Side-chain replacements in a minibinder against the aspartate carbamoyltransferase regulatory chain

This site on the bacterial aspartate carbamoyltransferase regulatory chain sets a helix beside a strand and mixes nonpolar side chains with acidic ones. A binder has to cover the nonpolar surface while leaving charges and backbone groups either paired or open to water.

Target sequence: MSENKQALQVAALKNGTVIDHIPSEKLFTVVQLLGVEQMKCNITIGFNLDSKKLGKKGIIKIADKFFCDEEINRISVVAPYVKLNIIRDYEVVEKKEVRMPDELHGIVKCANPKCITNNEPMPTLFHVIDKDNCIVKCHYCEKEQKREEITIL

Starting minibinder, 91 residues: GESRREREEREYRDAREFLRVALQLYAPPLARLPRAHFEEAIDAFLEYFRENNGGKRSFVLTKDQLLEFIRNFRRWFERRLRRRYGYNFPQ

Here is the predicted structure of the unmutated complex.
Amino acid sequence: MSENKQALQVAALKNGTVIDHIPSEKLFTVVQLLGVEQMKCNITIGFNLDSKKLGKKGIIKIADKFFCDEEINRISVVAPYVKLNIIRDYEVVEKKEVRMPDELHGIVKCANPKCITNNEPMPTLFHVIDKDNCIVKCHYCEKEQKREEITIL
Amino acid sequence: GESRREREEREYRDAREFLRVALQLYAPPLARLPRAHFEEAIDAFLEYFRENNGGKRSFVLTKDQLLEFIRNFRRWFERRLRRRYGYNFPQ
């Protein structure tokens, strides 16, 4: 907790999460994915803010919300490398960069209509082949899907 | 690498894509228009936003402020479409 934590003090959260470094084009996709419109807590959305790393970024600041691993894994499919800043008592207590896991359990729908996962009531399982380009392979039918073909359940 | 012009073009394209998704989520009747009119709505929203944001294309808004802004734009632009093309938007 150093001088860099003062930017989070400007955010004025007592407790909650700041999702930072969201690529601007992904911001509303993340908003939709998280069900932000259903939340009753205070939420602030920053769009098209300057970022040395991304050029432009989005931020979502959510009072009194902390994410479980399942929620983080869903975010990772849409926007890997976003930063979660966990805030307690006005201090950043944890910083975490979201990364795609090696496997996606029950998160991605298989694009192959003949896949058993689209024809039986069972969870999907995907293996992440290329985390940087978001190429995933269905465990059951072995077909690959790239980012544009991914549907999140 | 990327020139100033190329960066500005990319940033404009990214802003348009952000607004496309926002209108699809929060103004579905506009998203169901013929493609050319929906593209017009995206461009109009971008300009409407800049005009109502001190010339800037960035913002920091609460969720409620953003939704109200989208509702006001939707109402304004639907009225324009009705006048120009005869569309009828359900309430």

All structures are computed, and each change in binding is a model's estimate for that variant's interface, not a measurement.

Round 1 makes the replacement F59->V in the binder's strand and is predicted to impair binding. F59 lies against target I45 and F47 and shares a backbone hydrogen bond with F47. Valine may be too short to cover this surface, but the variant has no reliable placement, so its contacts are unknown.

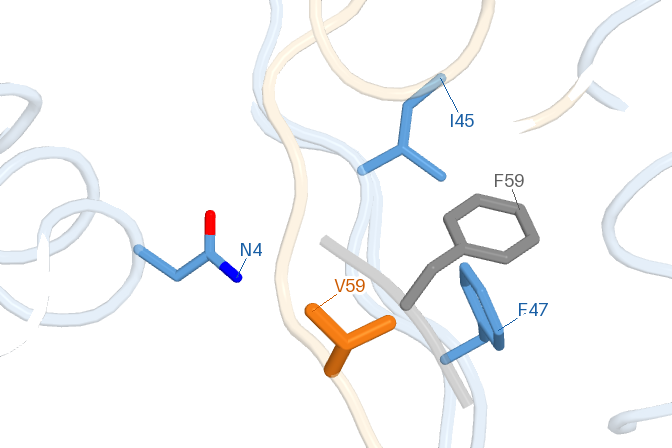
F59->V near target N4, I45 and F47, with the old side chain gray, the new one orange and target residues blue. Throughout, dashed lines are the polar contacts of just the one model drawn; the text counts only contacts that most of the models share.

Round 2 tries F59->Y, also a predicted loss against the starting design. Tyrosine keeps the ring but adds a hydroxyl, which may sit poorly beside nonpolar target I45 and F47. The pose is again uncertain.

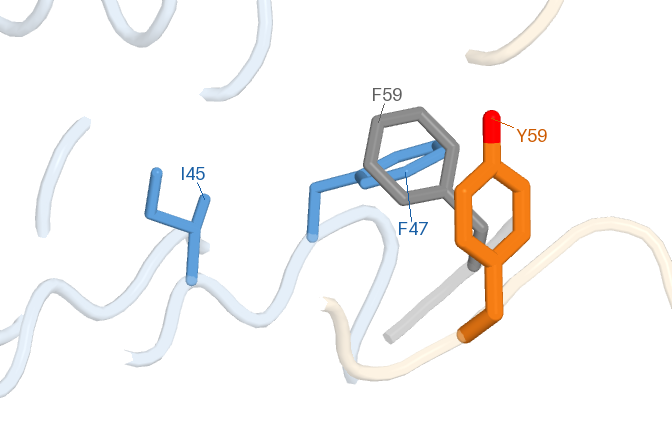
F59->Y with target I45 and F47.

In round 3, F59->E and L61->I together are predicted to impair binding. Binder L61 pairs its backbone with target I45 in the starting design, whereas the variant finds no dependable pose. A carboxylate on nonpolar surface is a plausible cost, but the two effects cannot be separated. The starting design stays.

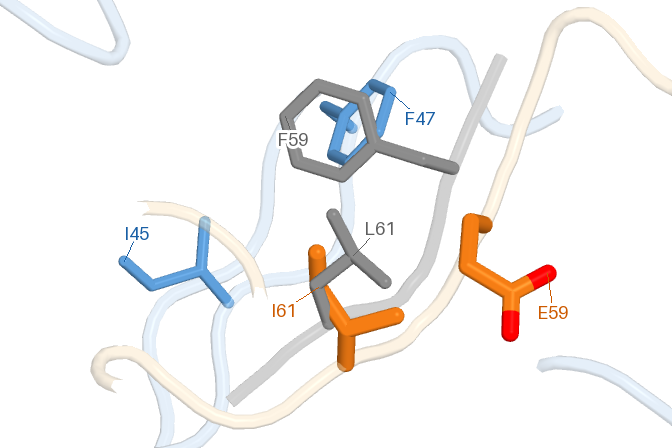
F59->E and L61->I with target I45 and F47.

Round 4 places F49->I in the binder's third helix, for a large predicted gain. F49 has no consistent target contact, while I49 rests against target F47. Binder L19 and L46 also reach F47 and binder D14 meets target E25, although binder F59 leaves target I45. The smaller, branched side chain may let the helices settle around F47. This becomes the best design so far.

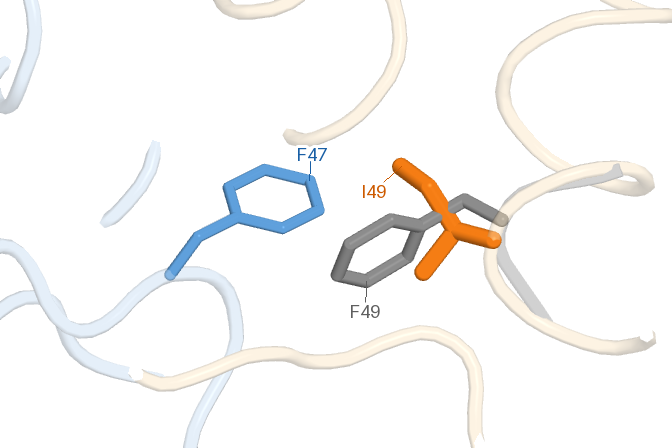
F49->I beside target F47, with the old binder laid onto the new pose.

Round 5 adds E11->P, which is predicted to impair binding severely. Binder E11, in the first helix, lies against target K56, and the variant cannot be placed with confidence. Proline lacks the amide hydrogen that helical bonding uses, so it may distort this helix.

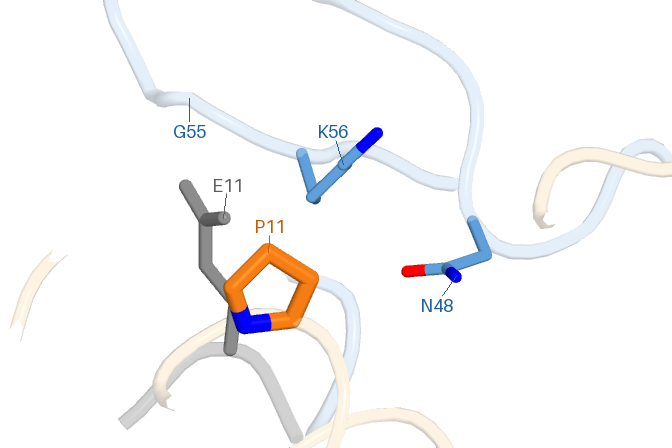
E11->P near target N48, G55 and K56, with the variant laid onto the earlier design's pose.

With K63->A, round 6 gives a large predicted loss. From the binder's fourth helix, K63 hydrogen-bonds to the backbone of target V36 and M39. Alanine keeps the backbone pairing with target I43 and touches that residue, but loses both side-chain bonds, and binder A15 and L46 come off target F47. A methyl group probably reaches too little of this site.

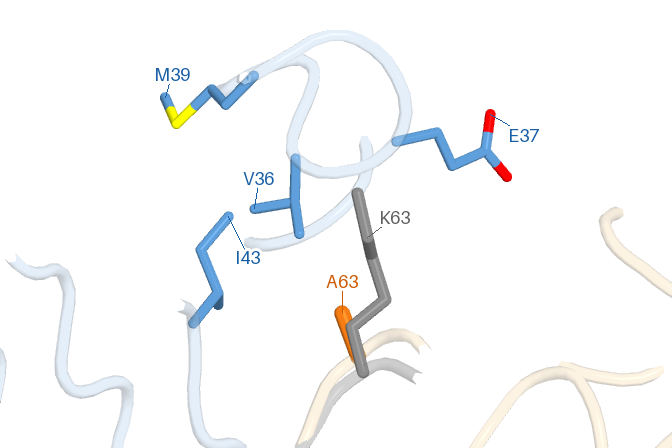
K63->A with target V36, E37, M39 and I43.

Round 7 combines D14->N with F59->V and is predicted to impair binding greatly. Asparagine removes a like charge near target E25, yet only grazes S24 and E25, where aspartate makes firm contact with E25. Binder V59 retains the backbone bond and packing with target F47, while binder L46 loses touch with F47. Looser packing may outweigh the charge relief, though neither replacement can be blamed alone.

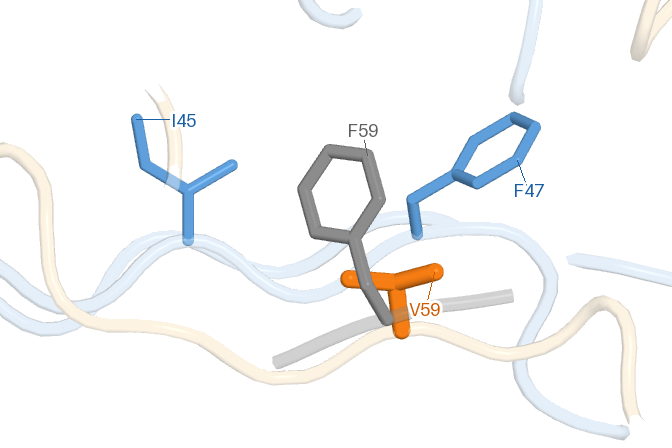
F59->V with target I45 and F47.

Round 8 pairs R57->P with V60->E, and the predicted loss is large. Binder R57 has a backbone hydrogen bond to target N48, and binder V60 covers target L49. Proline could strain the loop and glutamate is a poor partner for leucine, but with no trustworthy pose both explanations remain tentative.

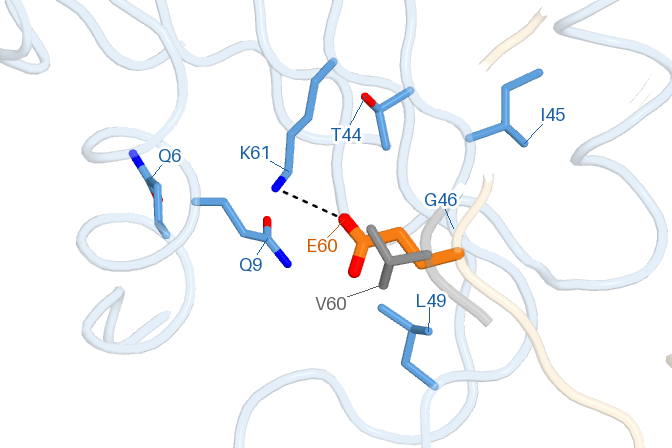
V60->E near target residues including I45, G46 and L49.

In round 9, A15->E is predicted to impair binding. This first-helix position trades packing against target F47 for a hydrogen bond to N48. Binder L66 gains contact with target F28, but binder F18, L19 and L25 part from target L27, F47 and F28, respectively. The polar bond apparently does not repay the disturbed packing. The round 4 design remains the best so far.

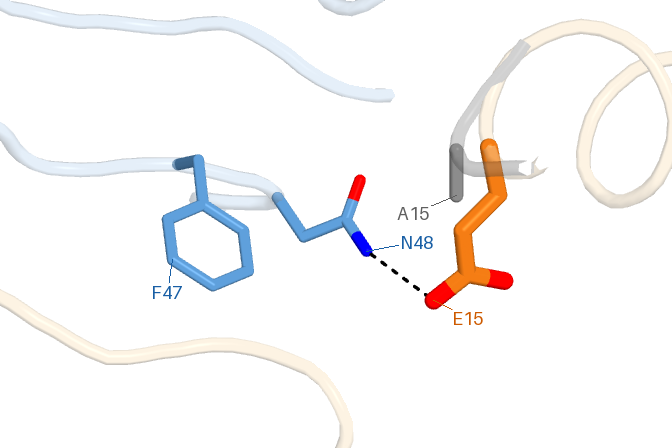
A15->E with target F47 and N48.

Round 10 makes K63->L and L67->K, which together are predicted to improve binding. Leucine gives up the hydrogen bonds to target V36 and M39 but keeps the backbone pairing with I43. Binder K67 forms a salt bridge with target E37, where L67 has no stable contact, and binder A22 leaves target F28. Leucine may fill space that alanine cannot, although neither replacement is tested alone. Both are carried forward.

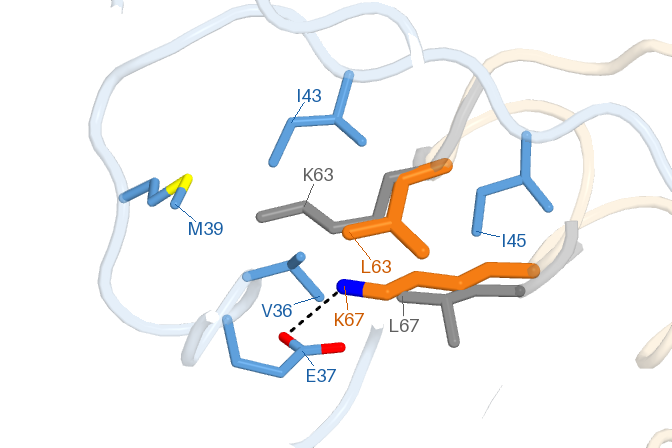
K63->L and L67->K with target V36, E37, M39, I43 and I45.

Round 11 introduces F18->G, a large predicted gain. Binder F18 lies against target L27, F28 and F47, whereas glycine only brushes S24, E25 and F28. Binder D14 now forms a backbone hydrogen bond with target E25, binder E17 also meets E25, and binder A22 returns to F28. Packing is lost from binder A15 to target F47 and from binder Y26 to target E37. Removing the ring probably lets the first helix approach the target helix more closely. This is now the best design so far.

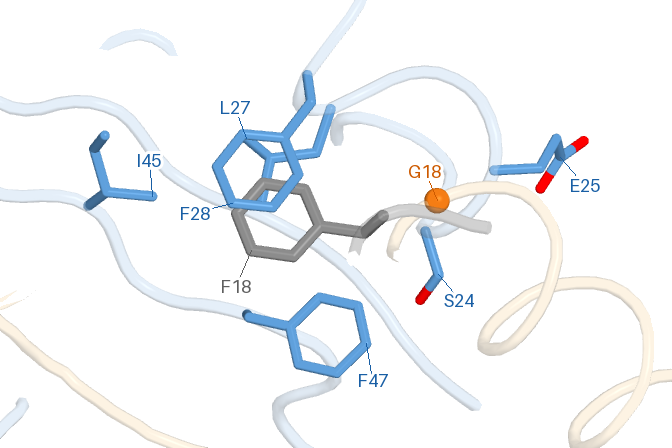
F18->G with target S24, E25, L27, F28, I45 and F47.

In round 12, L46->M with S58->Y leaves predicted binding about the same. Binder position 46 loses its faint contact with target F47. In the binder's loop, S58 touches target N48, while tyrosine also reaches Q6, Q9 and L49 and hydrogen-bonds to Q9. Binder A15 and V60 gain target F47 and V10, respectively. The added contacts bring no evident benefit, and the pair is not kept.

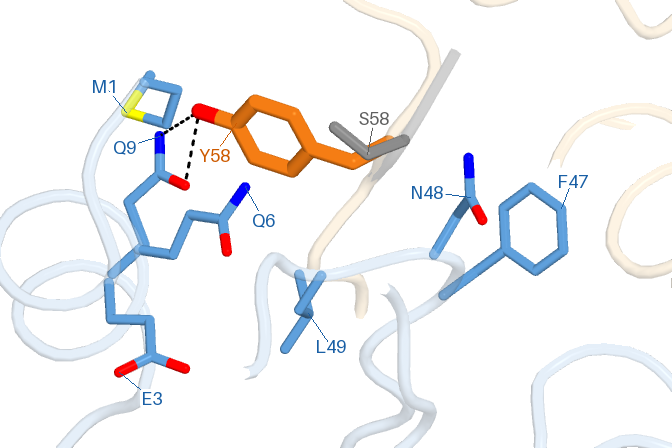
S58->Y near target residues including Q6, Q9, N48 and L49.

Round 13 tests K56->R in the binder's loop, with essentially no predicted change. Both side chains are positive and neither engages the target steadily, which probably explains the indifference. Lysine stays.

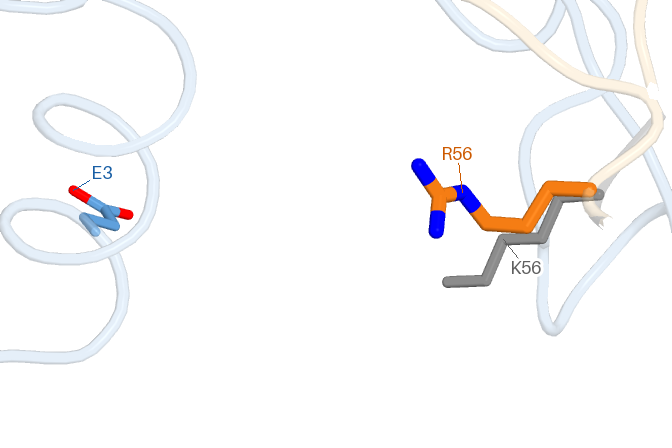
Binder K56->R near target E3.

Round 14 makes F59->P, and predicted binding holds about level. Proline keeps the packing and backbone bond with target F47, presumably bonding through its carbonyl. Binder S58 shifts from target N48 to L49, while binder I49 and V60 lose target F47 and L49, respectively. A ring system as large as phenylalanine's thus seems dispensable in this background, and the earlier losses at position 59 may depend on the surrounding sequence. F59 is retained.

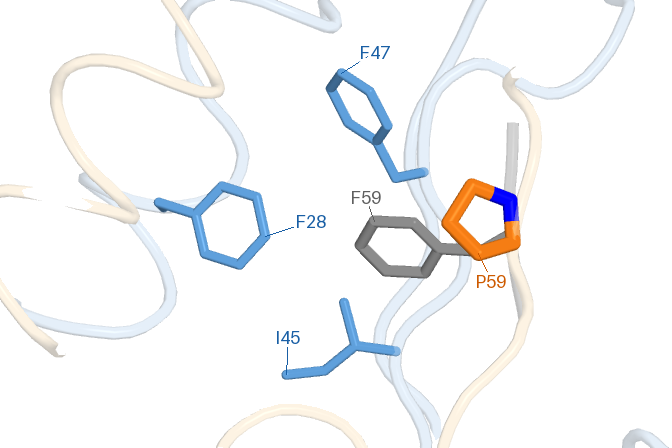
F59->P with target F28, I45 and F47.

Round 15 reverses a charge with K67->E, which is predicted to leave binding about unchanged. The salt bridge to target E37 becomes a pair of nearby like charges, and binder Y26 gains contact with target F28. The bridge therefore seems to contribute little, which points indirectly to L63 in round 10. The replacement is not kept.

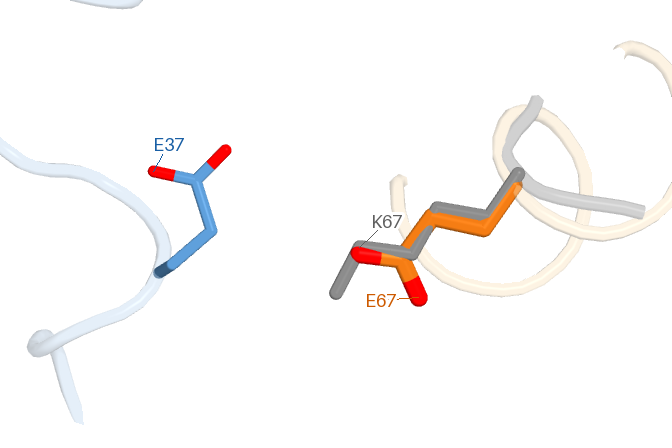
K67->E beside target E37.

The best design overall is that of round 11. It carries F18->G, F49->I, K63->L and L67->K, with a confidently modelled interface and a large predicted gain over the start.

Final sequence: GESRREREEREYRDAREGLRVALQLYAPPLARLPRAHFEEAIDAFLEYIRENNGGKRSFVLTLDQLKEFIRNFRRWFERRLRRRYGYNFPQ

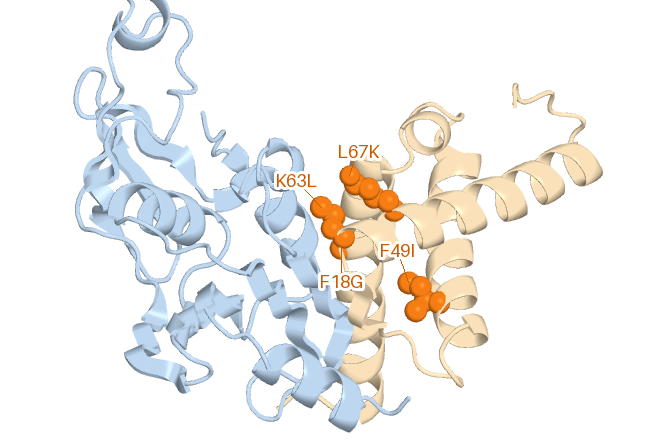
The final complex, with the target pale blue, the binder pale orange and side chains that differ from the start as orange spheres.

The predictions favor a binder that pairs its backbone at positions 59, 61 and 63 with target F47, I45 and I43, and surrounds the target's aromatic rings with nonpolar side chains. Binder L19, I49 and F59 cover target F47, while binder V21, A22, L25 and L66 cover target F28. Fit appears to matter more than bulk: glycine at binder position 18 and isoleucine at 49 are both favored over phenylalanine. Binder position 63 seems to need more than a methyl group, and its leucine lies against target V36 and I43 in the final design.

On the binder, the predictions disfavor proline at 11, glutamate at 15, alanine at 63 and, at least in the starting background, valine or tyrosine at 59. They also disfavor the paired replacements of rounds 3, 7 and 8. They show little preference for the sign of the charge at 67 or for extra loop contacts at 58.